# A nanobody CDR3 along a strand of FliW

The starting design was a 119-residue nanobody that laid its CDR3 loop along a strand of the target, the flagellar assembly factor FliW from Nocardioidaceae. All structures and binding outcomes described here were computed, not measured.

Target sequence: MTAATTEAPAVETVPTLEMVQPILGFPAARHFTIVDHHDSLLRTLQCLDDTDLRFLVVPPNVFYPDYAPVVSDQVVEDLEITAESDVLLLVLLSAPDGLATATVNLRAPLVINVRTRRAAQVVLEDQDHPLAAPLQS

Starting nanobody: QLQLVESGGGLVQPGGSLRLSCEASGFTFSLLALGWYRQAPGKQRELVAFINIDGSTNYADSVKGRFTISRDNAKNTVYLQMNSLRPEDTAIYYCAAYLRLRYIVIAYWGKGTPVTVSS

Backbone model:
């Protein structure tokens, strides 16, 4: 009798996000993965179609708790959102001079359905959100 | 799937009245904030009246005192009572509904009902 049940890890594919509405300026970048940074709220959105392409992202509600962008029902349909728990928001972070002066783009959030792995950058041109909001206030 | 259907538009003489209705189906109506917007030819869509979940209201300055928004949660319907109509009120009137989720607000739009104020 082989009594040992190995706790062999299930083979995991890295979850792939599909951009159904692309990041502005990068229409060919369709597939991404999110890489967490240890002990940080920062995440890297790594393109799988172009390994030299990556973006820094953060969850906006940690820094701007009242942030609640208005999205169209078309976005909800395209991302197949059916429950509140489907929704993750991330915003692009710019830190050319380091994190102390970093800004986040609240005008064009990434809306992600974590269940379906579908994602979109939603440009909020008709809402009063800053393109370069301070990360630290 | 939330659907919004407007009705009550039409042709009316200056000084007249119309009552617009918008029936919502496919979601719990009492959880929606609701609004009426209008768009005249060649102009941007503008807010006319808004009613929140708690019943509080807000109006564009151009319609204050003439238009009244109300809601009937039992009938899943929001109304716009339009009195003392003027030719400048001529527009397509759209119903909008807003659903707050934890991190986003979803906006839904009706197809619009035309209102013409003309002698």
């Amino acid at each position: 009798m082989t009594a040992a049940t190995t706790e062999a890890p299930a083979v995991e594919t890295v979850p792939t996000l599909e951009m159904v509405q692309p990041i502005l300026g990068f229409p060919a970048a369709r597939h991404f993965t999110i890489v967490d940074h240890h002990d940080s709220l920062l995440r890297t959105l790594q393109c799988l179609d172009d390994t030299d392409l990556r973006f820094l992202v953060v969850p906006p509600n940690v820094f701007y708790p009242d942030y609640a962008p208005v999205v169209s029902d078309q976005v909800v349909e395209d991302l197949e959102i059916t429950a509140e728990s489907d929704v993750l928001l991330l915003v692009l972070l710019s830190a050319p001079d380091g994190l102390a002066t970093a800004t986040v783009n609240l005008r064009a959030p990434l809306v992600i359905n974590v269940r379906t792995r579908r994602a979109a950058q939603v440009v909020l041109e008709d809402q009063d959100h800053p393109l370069a909001a301070p990360l630290q206030s | 799937q939330l659907q919004l259907v407007e009705s009550g538009g039409g042709l009316v003489q200056p000084g007249g009245s119309l009552r617009l209705s918008c029936e919502a189906s496919g979601f719990t109506f009492s959880l929606l904030a609701l609004g009426w917007y209008r768009q005249a030819p060649g102009k941007q869509r503008e807010l006319v009246a808004f009613i929140n979940i708690d019943g509080s209201t807000n109006y564009a300055d151009s319609v204050k005192g003439r238009f009244t928004i109300s809601r009937d949660n039992a009938k899943n319907t929001v109304y716009l009572q339009m009195n003392s109509l003027r030719p400048e009120d001529t527009a397509i009137y759209y119903c909008a509904a807003y659903l707050r989720l934890r991190y986003i607000v979803i906006a839904y739009w009706g197809k619009g009902t035309p209102v013409t104020v003309s002698s």

Residues are numbered sequentially along each chain, without an antibody numbering scheme. Binder V105 formed backbone hydrogen bonds with target P69 and V71, and binder A107 did so with target V71 and D73, much as neighboring strands pair in a sheet. Around this pairing, binder Y98 and V105 rested on target V70, I104 on target V87 and L89, I106 on target D73 and V76, and Y108 on target D73. Binder Y103 met target N61 and L89, and R100 met target A68. Binder L101 and R102 lay against target E84, with which the arginine also formed a salt bridge.

## The paired strand and target V70

The first round made the replacement V105→A, and the variant was predicted to bind more weakly than the starting design. Alanine kept the backbone hydrogen bonds to target P69 and V71 and still touched V70. With no contact lost outright, a likely explanation was that a lone methyl group covered less of that hydrophobic surface. Valine stayed.

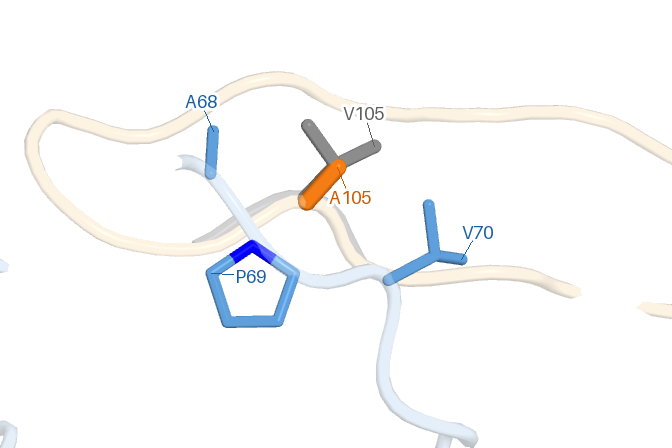
Binder V105→A is shown with the old side chain in gray, the new one in orange and target A68, P69 and V70 in blue. Only one of the repeated predictions is pictured each time, with dashes for its possible hydrogen bonds; only those that persist from model to model count as bonds in the text.

V105→N/A107→K was predicted to be tolerated, with no clear gain or loss. Both positions kept their backbone pairing. The asparagine still lay on target V70 and added a hydrogen bond to the backbone of target A68, while the lysine also reached V70. The cost of drawing polar groups out of water may have offset these additions. The starting design remained the current lead.

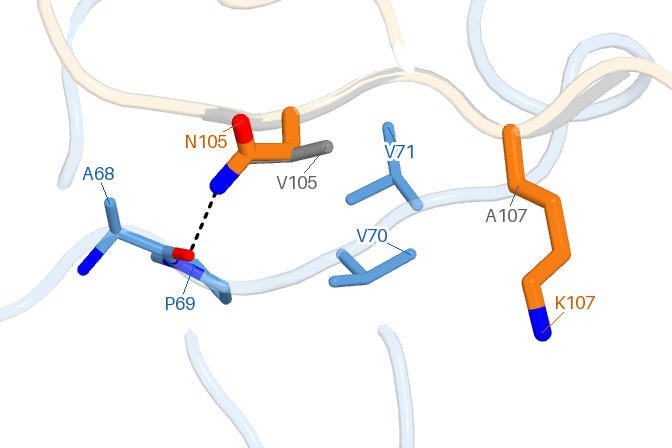
Binder V105→N/A107→K beside target A68, P69, V70 and V71.

With V105→Y/I106→Y, the nanobody was predicted to bind far more weakly. The original side chains had fitted against target V70 and against D73 and V76, respectively, whereas the variant could not be placed reliably. Adjacent aromatic rings may have been too bulky for the backbones to pair, although this round could not apportion the blame.

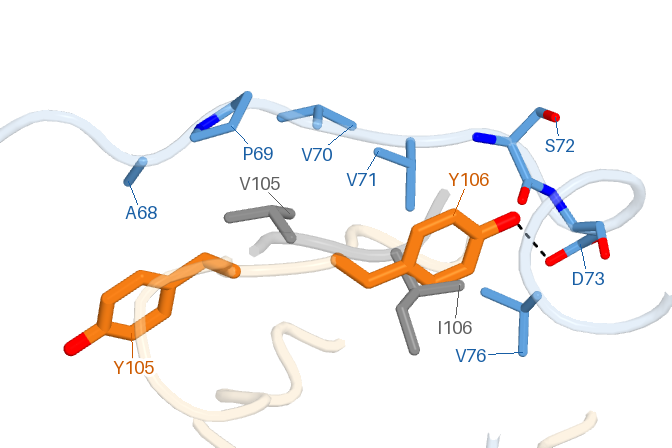
Binder V105→Y/I106→Y with target residues A68 through D73 and V76.

L99→R/V105→I outperformed the starting design in silico. Binder position 99 had no stable contact with the target as either leucine or arginine. Isoleucine at 105 preserved the backbone bonds and the packing on target V70, and extended to target A68. Its extra carbon offered a plausible explanation, but an indirect contribution from R99 could not be excluded. Both replacements passed into the current lead.

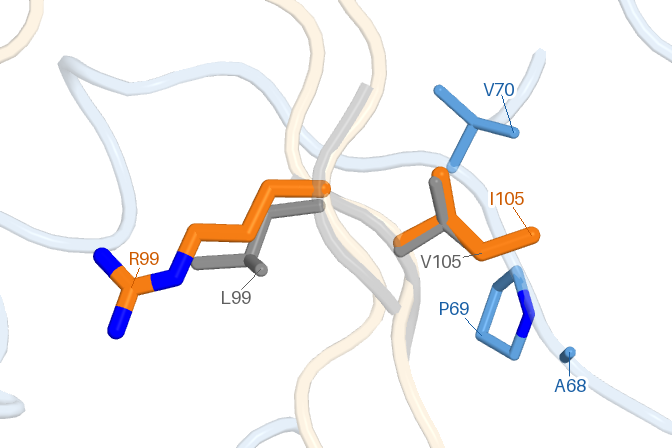
Binder L99→R/V105→I, shown with target A68, P69 and V70.

## The hydrophobic contacts and their flanks

The next round tried I104→V, which was predicted to destabilize the complex. In the current lead, binder I104 touched target V71, V87 and L89, a hydrophobic group of strand residues. Valine retained V87 and L89 but no longer reached V71, suggesting that the full length of isoleucine was needed to span this patch. Isoleucine was kept.

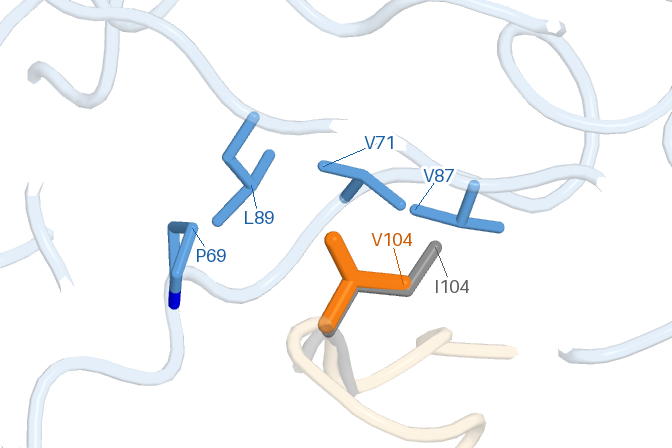
Binder I104→V among target P69, V71, V87 and L89.

L101→N/I105→L was predicted to be severely damaging. Binder L101 had rested on target E84, and I105 on target A68 and V70, but no dependable arrangement emerged for the variant. Leucine lacks the branch next to the backbone that suits isoleucine to a strand, and asparagine offers less nonpolar surface than leucine. Either change could have contributed, and neither was retained.

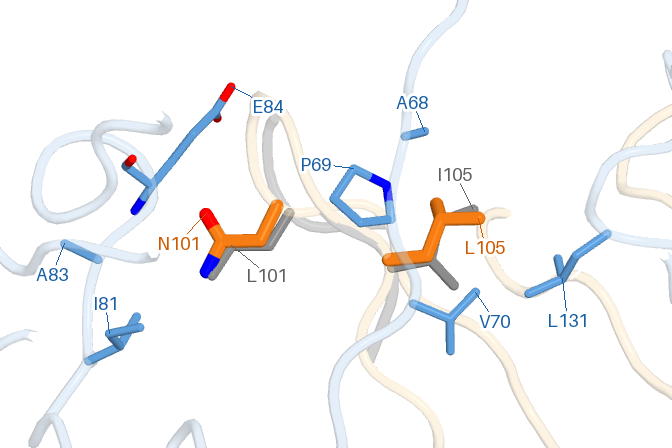
Binder L101→N/I105→L with target A68, P69, V70, I81, A83 and E84.

The pair I105→Y/I106→M underperformed the current lead by a wide margin in silico. The isoleucines had covered target A68, V70, D73 and V76, while the position of the variant was too uncertain to assign contacts. Tyrosine at 105 had again accompanied a large loss, consistent with a poor fit for a ring there, though the methionine might also have been responsible.

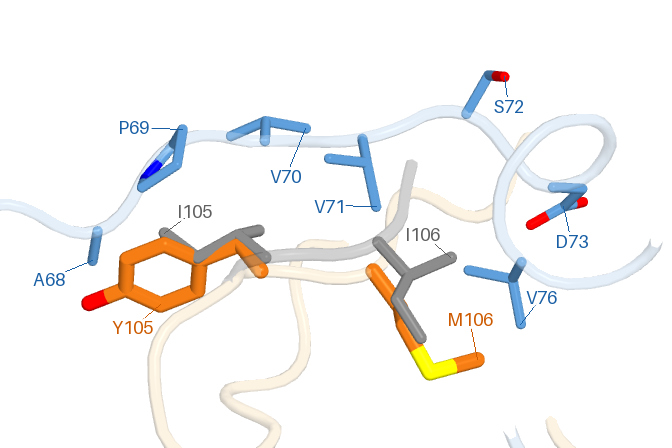
Binder I105→Y/I106→M along target A68 through D73 and V76.

For L101→N/A107→H, much weaker binding was predicted. The current lead had L101 against target E84 and A107 paired with the backbone of target V71 and D73, and the variant yielded no trustworthy pose to compare. The recurrence of N101 in a poor design cast suspicion on it, without clearing the histidine.

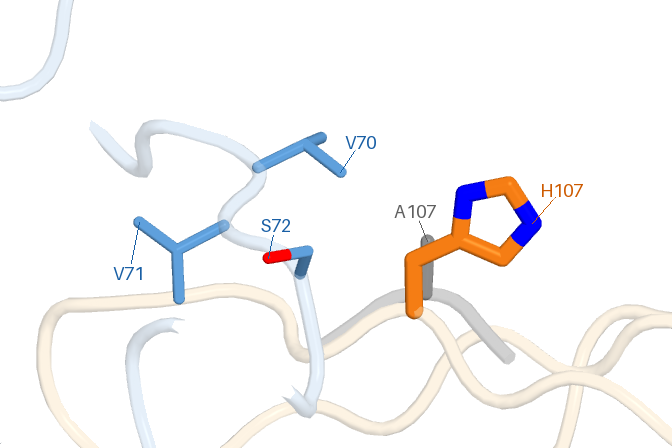
Binder A107→H near target V70, V71 and S72.

R100→W/I106→K was predicted to destabilize the complex greatly. Binder R100 had only grazed target A68, whereas I106 had packed against target D73 and V76. The variant had no well-defined binding position. Although lysine might seem a partner for D73, a charge may have been unwelcome beside V76, or the large tryptophan may have disturbed the loop. The current lead stood.

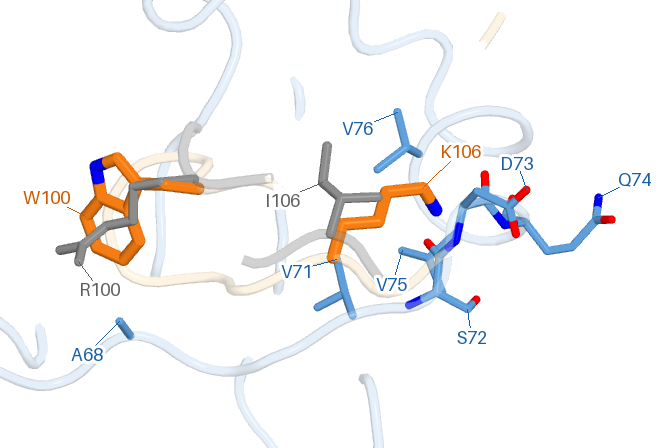
Binder R100→W/I106→K laid onto the earlier design's pose, with target A68 and V71 through V76.

## The site beside target D73 and V76

Made alone, I106→V was predicted to be advantageous. Valine touched target D73 and V76 just as isoleucine had, so the contacts did not explain the gain. One possibility was that the shorter side chain, still branched and hydrophobic, sat more easily where the target's strand gave way to a helix. V106 was carried forward in the current lead.

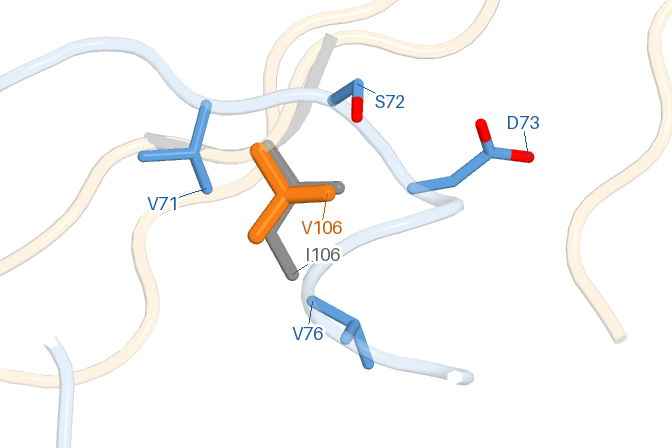
Binder I106→V beside target V71, S72, D73 and V76.

The variant I105→V/V106→P was predicted to bind far more weakly. It could not be positioned with confidence, leaving the fate of the packing on target A68, V70, D73 and V76 unknown. Valine at 105 had been compatible with the starting pose, which made proline the likelier cause. Its ring restricts the backbone and could have distorted the pairing made by the binder residues on either side.

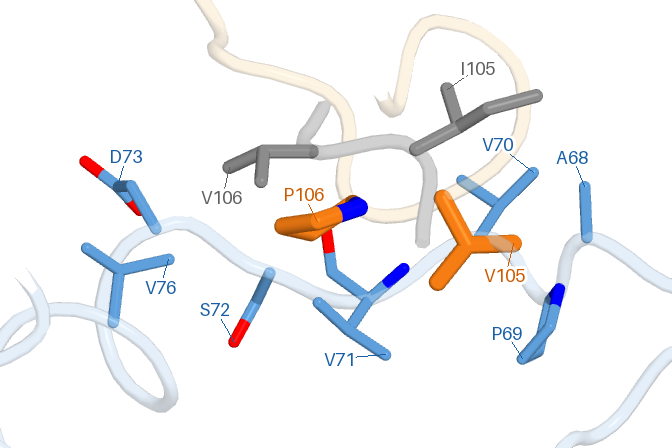
Binder I105→V/V106→P laid onto the earlier design's pose, along target A68 through D73 and V76.

V106→Y heavily underperformed the current lead in silico. Valine's fit against target D73 and V76 gave way to a complex with no reliable geometry. This time the loss belonged to a single replacement, and together with the advantage of valine over isoleucine it suggested a site with little spare room. V106 stayed.

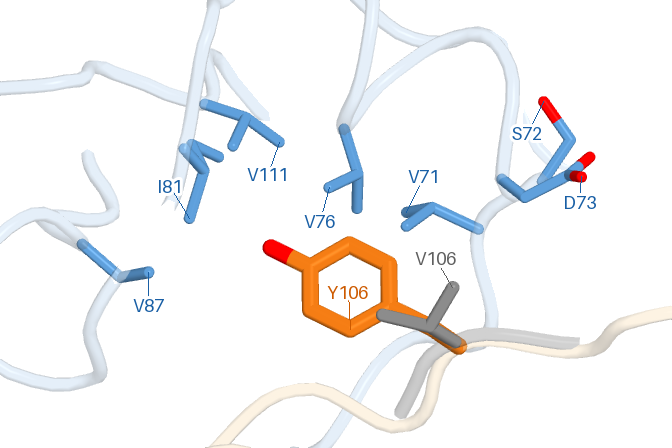
Binder V106→Y laid onto the earlier design's pose, among target V71, D73, V76, I81, V87 and V111.

## The contacts at target E84 and binder position 107

L101→S/A107→R was predicted to be tolerated, leaving the current lead in place. Serine still touched target E84 but gave up a contact that L101 had by then made with target V87. Arginine kept the backbone bonds at 107 and added packing on target V70, while binder R102 gained a backbone hydrogen bond to target E84. The gains and the loss may have roughly cancelled.

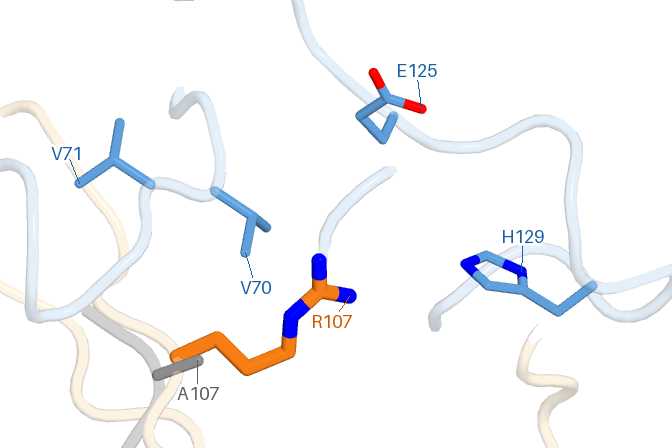
Binder A107→R with target V70, V71, E125 and H129.

The replacement R102→I was predicted to be damaging. In the current lead, R102 lay against target E84, though without the salt bridge seen at the start. Isoleucine maintained that contact, but neighboring binder L101 lost its hold on target V87. A residue branched close to the backbone may have shifted this part of the loop, and it was not adopted.

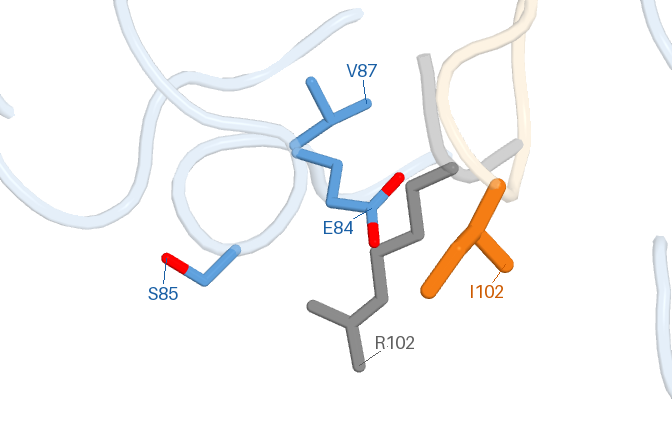
Binder R102→I near target E84, S85 and V87.

Weaker binding was also predicted for L101→N/A107→I. Asparagine stayed on target E84 but did not reach V87, while isoleucine kept the backbone pairing and gained contact with target V70. Every variant carrying N101 had now fared poorly, each with a different companion. That pattern implicated asparagine, although polarity alone was an incomplete explanation, since the serine variant had been tolerated.

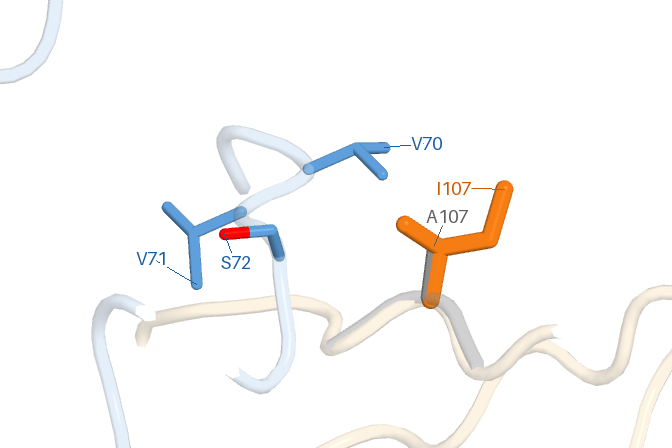
Binder A107→I beside target V70, V71 and S72.

R102→G/A107→R was predicted to bind more tightly, and the variant became the current lead. Glycine only brushed target E84, and binder L101 lost target V87. Arginine at 107, however, kept the backbone bonds, lay across target V70 and formed a salt bridge with target D126. That bridge had been absent when the same arginine accompanied S101. Glycine's flexibility may have let the loop settle differently, but neither replacement was tested alone.

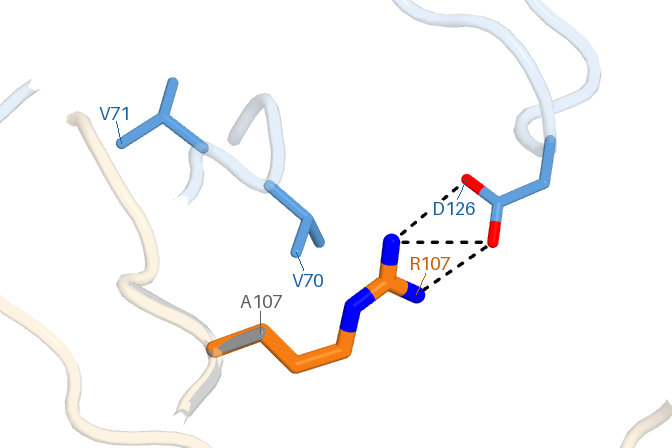
Binder A107→R with target V70, V71 and D126.

Y103→F/R107→K performed about as well as the current lead in silico and was not carried forward. Phenylalanine retained target N61 but lost L89. Lysine preserved the backbone bonds and the packing on target V70, without bridging to D126. The even outcome suggested that neither the tyrosine hydroxyl nor the salt bridge was indispensable.

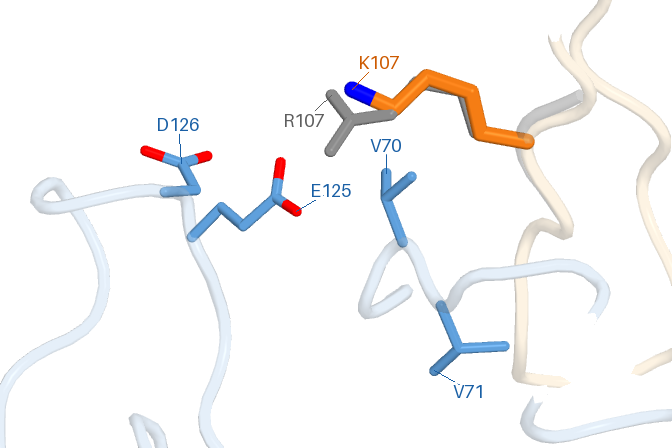
Binder R107→K with target V70, V71, E125 and D126.

Y98→N/R107→M was predicted to destabilize the complex severely. Binder Y98 had rested on target V70, whereas asparagine made no lasting contact. Methionine still touched V70 and paired with target V71, but lost both the backbone bond to D73 and the salt bridge to D126. Since the lysine variant had managed without that bridge, the missing aromatic ring, shortened pairing or lost positive charge seemed likelier causes.

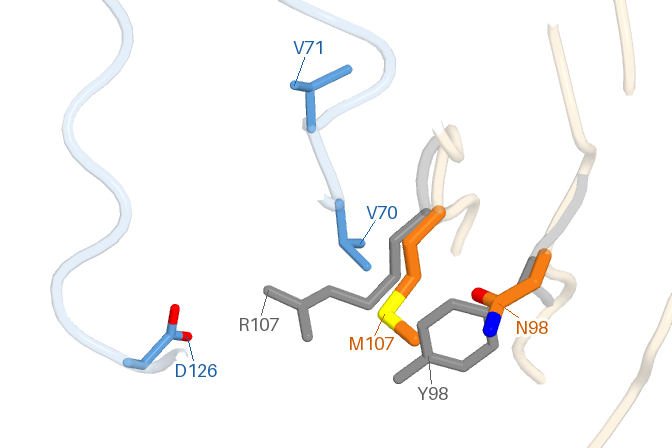
Binder Y98→N/R107→M with target V70, V71 and D126.

## The interface as a whole

The best design came from the R102→G/A107→R round and carried L99→R/R102→G/V105→I/I106→V/A107→R relative to the start. It was predicted to bind far more tightly than the starting nanobody, and its interface was modelled with confidence.

Final nanobody: QLQLVESGGGLVQPGGSLRLSCEASGFTFSLLALGWYRQAPGKQRELVAFINIDGSTNYADSVKGRFTISRDNAKNTVYLQMNSLRPEDTAIYYCAAYRRLGYIIVRYWGKGTPVTVSS

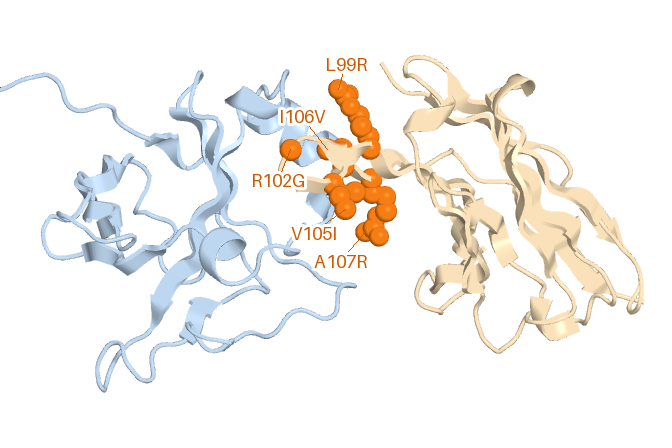
The whole final complex, with the target in pale blue, the binder in pale orange and side chains that differ from the start as orange spheres.

The predictions favored a binder whose positions 105 and 107 paired with the backbone of target P69, V71 and D73, supported by branched hydrophobic side chains of closely matched size. Isoleucine suited 104, against target V87 and L89. It also appeared to suit 105, over target A68 and V70, although it arrived together with R99. At 106, beside target D73 and V76, the smaller valine was preferred.

At binder 107, the favored design had a long, positively charged side chain that covered target V70 and reached D126. This was arginine, combined with glycine at 102, and a lysine variant did about as well. The remaining contacts came from binder Y98 on target V70, L101 on target E84, an aromatic ring at 103 by target N61, and Y108, never varied, on target D73.

Among single replacements, the predictions argued against valine at 104, alanine at 105, isoleucine at 102 and especially tyrosine at 106. With less certainty, because they came in pairs, they also disfavored proline, lysine or methionine at 106, tyrosine or leucine at 105, asparagine at 101, tryptophan at 100, and removing the ring at 98 together with the charge at 107.